Researcher: A cysteine flanked by glycines marks this site on NADH pyrophosphatase from Bacilli.

The target sequence: MNYIQEMRKVIGTKMLMTVGCGIIIERNGQILLQHRKDDDVWGIPGGVMEPGETFEETAVRETLEETGLKVEDLKLFGLYSGEEGFAEYANGDQIFSVQIIFHATDFAGELIQDAEESKEHRFFSPDQFPHLNPHQARFILDWVHQPNLPILK

The starting minibinder, 84 residues long: LPGETPEERLARLRMLQVLRYFANAPEAAIVKSAWEAVGGETATVDRVAERLRAEGHPELAARVEARGAKYRRDAEENTVRFPL

How are variants compared?

Modeller: Each carries replacements in the binder and is compared with the parent sequence, the best design so far. All structures and binding outcomes here come from computation, and none from measurement.

Researcher: Binder Gln17, in the first helix, rests against target Tyr89 and hydrogen-bonds to the Ala90 backbone. What does Gln17Asn do?

Modeller: Predicted affinity falls sharply, and the variant has no reliable placement. The shorter amide may not reach Ala90, a contact this parent sequence seems to need.

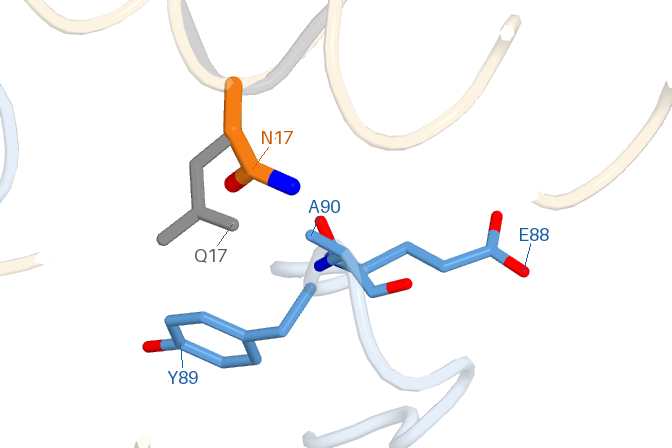
Gln17Asn overlaid on the parent pose, with the old side chain gray, the new one orange, and target Glu88, Tyr89 and Ala90 blue. These views use one predicted model apiece and draw its polar contacts as dashes; only those that persist from model to model count as bonds in the text.

Researcher: What about Ala25Asn, Val80Phe and Pro83Tyr? Ala25 touches target His131, Val80 touches Tyr89, and Pro83 lies against Ile95, Ser97 and His135.

Modeller: The combination is computed to be unfavorable, with an uncertain pose. The larger side chains may crowd the interface, but none can be singled out.

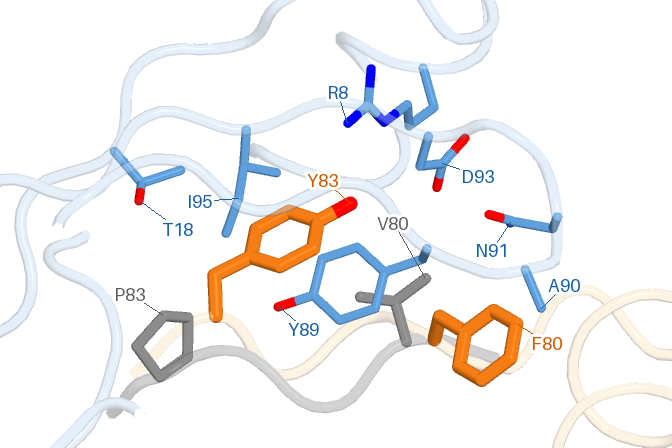
Pro83Tyr and Val80Phe overlaid on the parent pose near target Arg8, Tyr89 and Ile95.

Researcher: Binder Tyr21 hydrogen-bonds to target Asp40 and contacts Val41 and His131. How does Tyr21Arg fare?

Modeller: It is predicted to weaken binding greatly, leaving no dependable contacts to inspect. Arginine could pair with aspartate, but probably cannot reproduce the ring's packing.

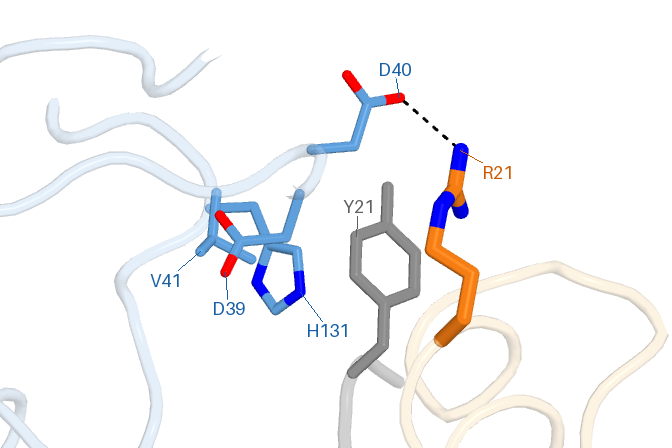
Tyr21Arg beside target Asp40, Val41 and His131.

Researcher: And Ala75Leu, where the fourth helix meets target Ala90 and Asn91?

Modeller: Predicted affinity falls steeply, and no clear pose emerges. The helix may sit too close to that target loop to accommodate leucine.

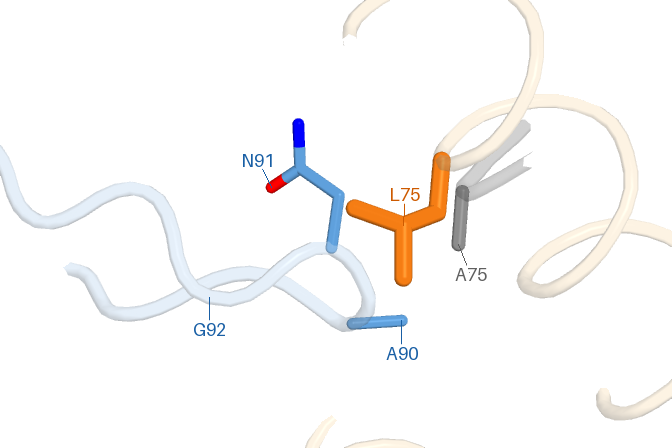
Ala75Leu overlaid on the parent pose near target Ala90, Asn91 and Gly92.

Researcher: The binder's terminal Leu84 nestles among target Gly20, Cys21, Ile44 and Gln99. What happens with Leu84Asp?

Modeller: That is computed to be highly unfavorable, with no trustworthy placement. Burying a charged side chain in this largely nonpolar pocket is probably costly.

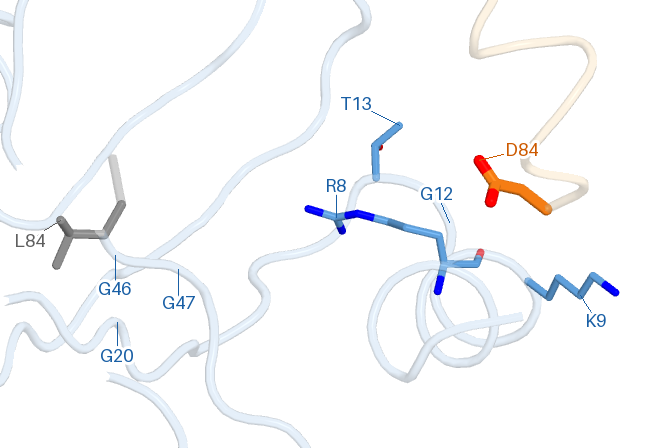
Leu84Asp overlaid on the parent pose, with target Gly20, Gly46 and Gly47.

Researcher: Also in the binder's tail, Phe82 touches target Ile4, Thr18, Val48 and Ile95. What of Phe82Met?

Modeller: Predicted affinity rises, and this becomes the parent sequence. Methionine keeps only the Val48 and Ile95 contacts. Elsewhere, binder Arg81 gains a salt bridge to target Asp38 and binder Asn24 a hydrogen bond to His131, while binder Lys70 loses its bond to Asp38. A flexible side chain may let its neighbors settle better, since its own contacts do not explain the gain.

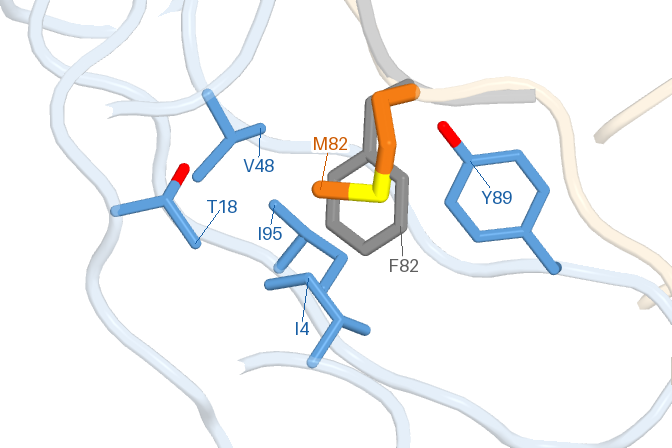
Phe82Met among target Ile4, Thr18, Val48 and Ile95.

Researcher: Consider Arg20His, Asn24Ile, Asn78Ser and Pro83Ser. The first three original residues hydrogen-bond to target His135, His131 and Asn91 respectively, and the proline sits against Ile95.

Modeller: Together they are predicted to weaken binding severely, and the pose is unresolved. Lost hydrogen bonds and a looser tail could both contribute.

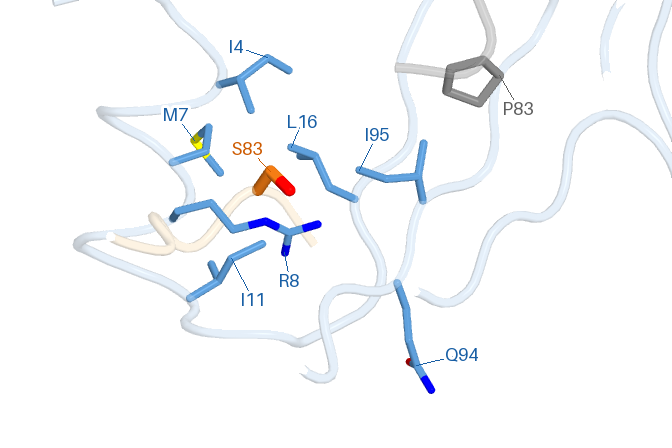
Pro83Ser overlaid on the parent pose, with target Ile4, Arg8 and Ile95.

Researcher: How about Arg20Gln, Tyr21His, Met82Trp and Pro83Thr? Arg20 and Pro83 both touch target His135, Tyr21 meets Asp40 and His131, and Met82 meets Val48 and Ile95.

Modeller: This variant is computed to be very unfavorable and cannot be placed reliably. It may disturb the helix and tail contacts at once.

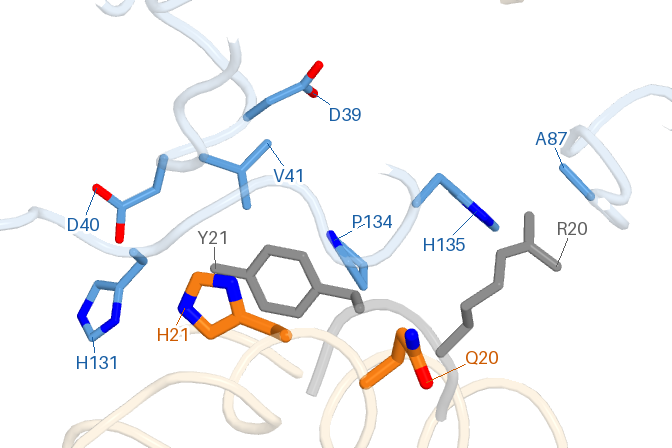
Arg20Gln and Tyr21His near target Asp40, His131 and His135.

Researcher: Take Val80Pro, Arg81His and Leu84Phe. Val80 touches target Tyr89, Arg81 pairs with Asp38, and Leu84 occupies the Cys21 pocket.

Modeller: Predicted affinity falls a long way, with no credible pose. Proline might restrict the tail's backbone, but its effect is not isolated.

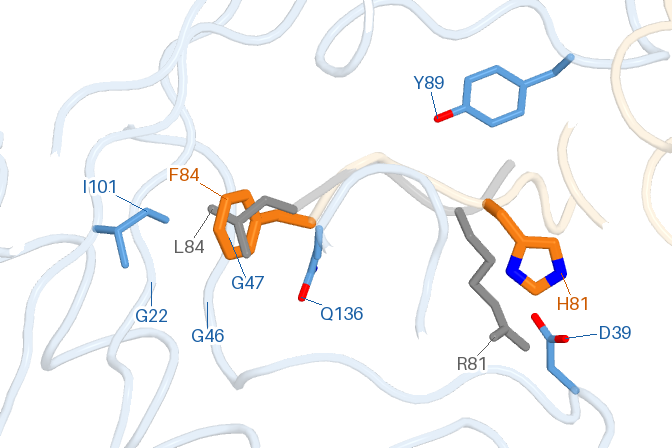
Leu84Phe and Arg81His with target Gly22, Asp39, Tyr89 and Ile101.

Researcher: What follows from Arg9Gln, Leu13Met, Arg81Glu and Leu84Ser? Arg9 and Leu13 contact target Glu88, while Arg81 has its salt bridge and Leu84 its pocket.

Modeller: They are predicted to weaken binding greatly. The new contacts are uncertain, but glutamate could repel target Asp38 and Asp39, and serine would probably underfill the pocket.

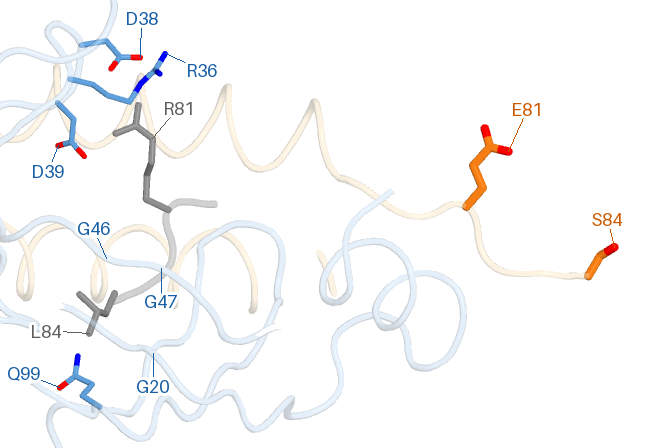
Leu84Ser and Arg81Glu overlaid on the parent pose near target Gly20, Asp38 and Asp39.

Researcher: And Leu84Glu alone, where leucine touches target Cys21, Ile44 and Gln99?

Modeller: It is computed to be strongly unfavorable, again without a settled pose. Glutamate is longer than aspartate but likely pays a similar price for burying charge.

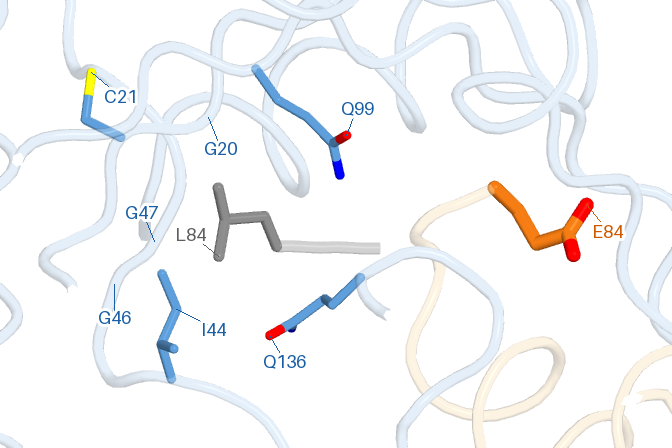
Leu84Glu overlaid on the parent pose among target Cys21, Ile44 and Gln99.

Researcher: What about Arg14Thr, Gln17Asn and Asn24Tyr? Arg14 and Gln17 contact target Ala90, while Asn24 hydrogen-bonds to His131 and the Leu132 backbone.

Modeller: Predicted affinity rises sharply, and all three enter the parent sequence. Thr14 and Asn17 make no lasting target contact. Tyr24 hydrogen-bonds to target Glu84 and lies against Ala137 and Leu141. Binder Arg12 gains a salt bridge to target Glu88, while binder Arg20 loses its hydrogen bonds to Glu88 and His135. The ring's reach onto a nonpolar helix surface plausibly helps, though no variant isolates it. Gln17Asn, unfavorable alone, is tolerated in this setting.

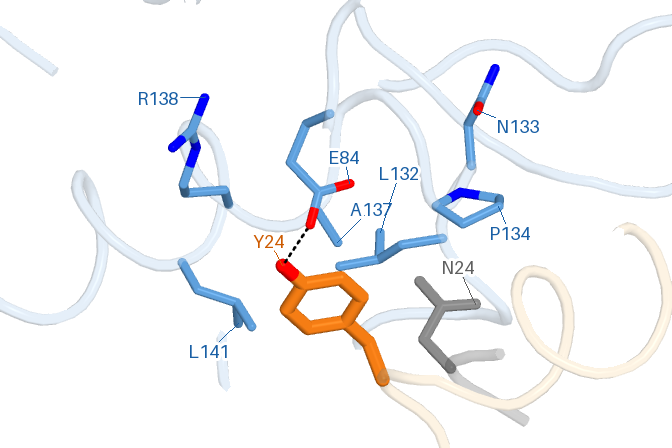
Asn24Tyr near target Glu84, Ala137 and Leu141.

Researcher: How do Ala23Ser, Arg81His, Met82Tyr and Leu84Phe fare? Ala23 has no stable contact, Arg81 now pairs with target Asp38 and Asp39, Met82 touches Thr18, Val48 and Ile95, and Leu84 sits in the pocket.

Modeller: The set is predicted to strengthen binding and is carried forward. Ser23 grazes target Pro134. His81 gives up the salt bridges but still touches both aspartates. Tyr82 hydrogen-bonds to target Arg8 and Asp93 while contacting Ile4, Tyr89 and Ile95, and Phe84 reaches target Ile101 and Phe139. Fuller packing and the tyrosine's hydroxyl may account for the gain. His81 and Phe84 also appeared in an unfavorable variant with Val80Pro, so their company seems to matter.

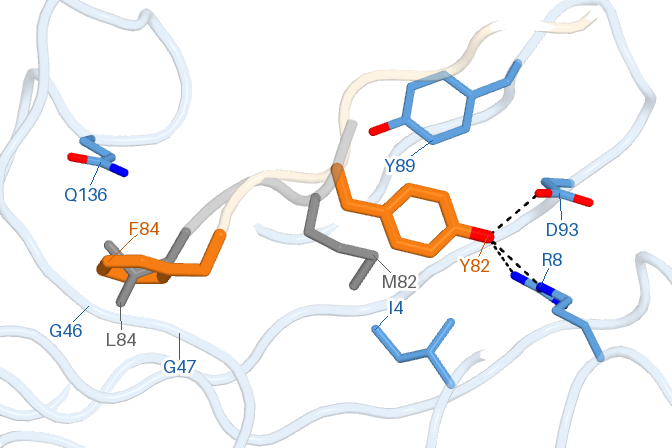
Leu84Phe and Met82Tyr with target Arg8, Gly47, Asp93 and Gln136.

Researcher: Consider Tyr24Asn, Tyr82Phe, Pro83Tyr and Phe84Leu. The three aromatic residues hold the contacts just described, and Pro83 touches target Ile95, Ser97 and His135.

Modeller: Predicted affinity falls steeply. The pose shifts, and Tyr83 takes over the bonds to target Arg8 and Asp93, leaving Phe82 with little contact. Asn24 returns to target His131, and Leu84 does not reach Ile101 or Phe139. Moving the tyrosine along the tail apparently cannot offset the lost packing.

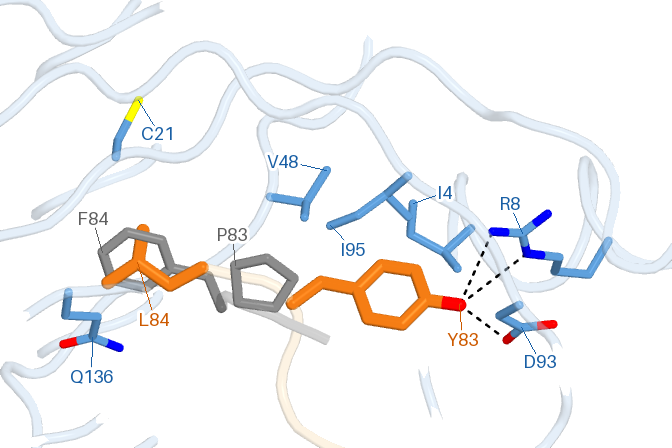
Phe84Leu and Pro83Tyr with target Arg8, Cys21, Asp93 and Ile95.

Researcher: What do Arg20Phe, Tyr71Ser, Val80Pro and His81Asp do? Arg20 hydrogen-bonds to the target backbone at Glu84 and Phe86, Tyr71 at Ala90, and His81 at Asp38, while Val80 touches Tyr89.

Modeller: That combination is computed to be highly unfavorable. Phe20 stays against target Pro134 and His135 but lacks the hydrogen bonds, Ser71 only brushes Ala90, and Pro80 touches Tyr89 and Asn91. Asp81 brings negative charge close to target Asp39. Repulsion and lost hydrogen bonds are both likely contributors.

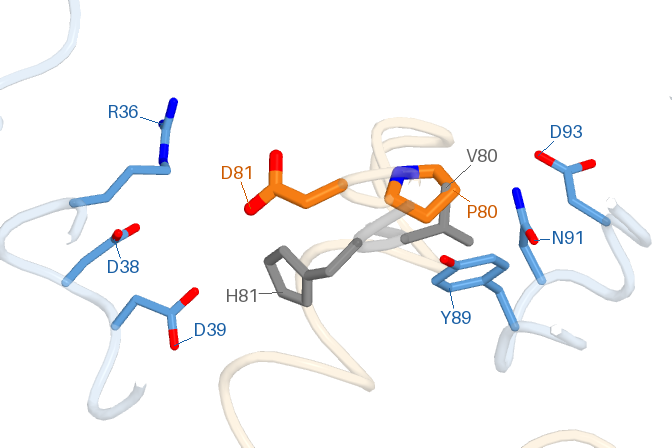
His81Asp and Val80Pro near target Asp38, Asp39, Tyr89 and Asn91.

Researcher: And His81Asn, Tyr82Lys, Pro83Asn and Phe84Ser? In order, the original residues contact target Asp38, Asp93, His135 and the Cys21 pocket.

Modeller: They are predicted to weaken binding severely. Asn81 moves to target Asp93, Lys82 approaches the like-charged Arg36, Asn83 touches Ile4 and Ile95, and Ser84 merely skims Val48. The polar tail appears to leave the pocket empty.

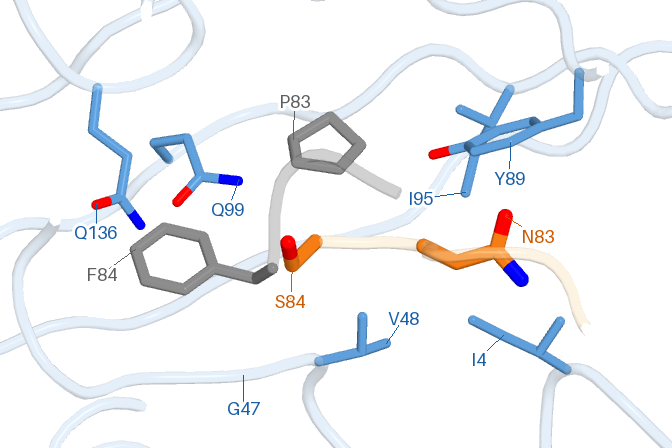
Phe84Ser and Pro83Asn with target Ile4, Val48 and Ile95.

Researcher: Which design ranks highest overall?

Modeller: The one carrying Arg14Thr, Gln17Asn, Ala23Ser, Asn24Tyr, Arg81His, Phe82Tyr and Leu84Phe relative to the start. Its predicted affinity is far higher, and its interface is modelled with confidence.

Its sequence: LPGETPEERLARLTMLNVLRYFSYAPEAAIVKSAWEAVGGETATVDRVAERLRAEGHPELAARVEARGAKYRRDAEENTVHYPF

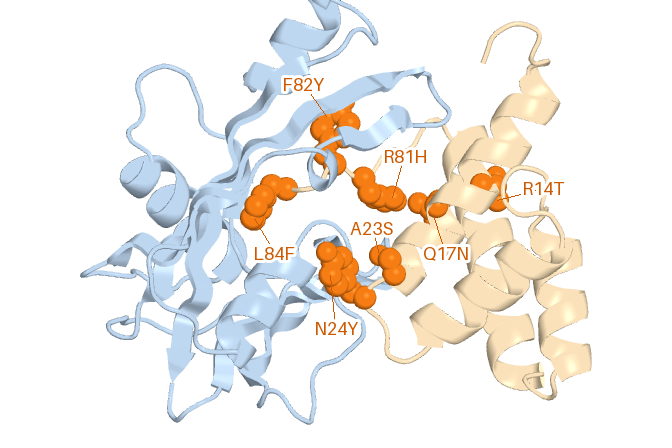
The final complex, with the target pale blue, the binder pale orange, and side chains that differ from the start as orange spheres.

Researcher: What does this target want from a binder?

Modeller: The predictions favor a tail with a large nonpolar side chain at 84 for the pocket, proline at 83, and tyrosine at 82 to combine packing with hydrogen bonds to target Arg8 and Asp93. Valine suits 80, and histidine or arginine suits 81, beside the target's aspartates. Elsewhere on the binder, they favor tyrosines at 21 and 24, arginines at 9 and 20 for polar contacts, and a small residue at 75. Many of these preferences rest on grouped replacements, so they are inferences.

The predictions disfavor acidic or small polar side chains at 84, negative charge at 81, arginine at 21 and extra bulk at 75. Every variant that replaces Pro83 or Val80 is also computed to be unfavorable, though always alongside other changes.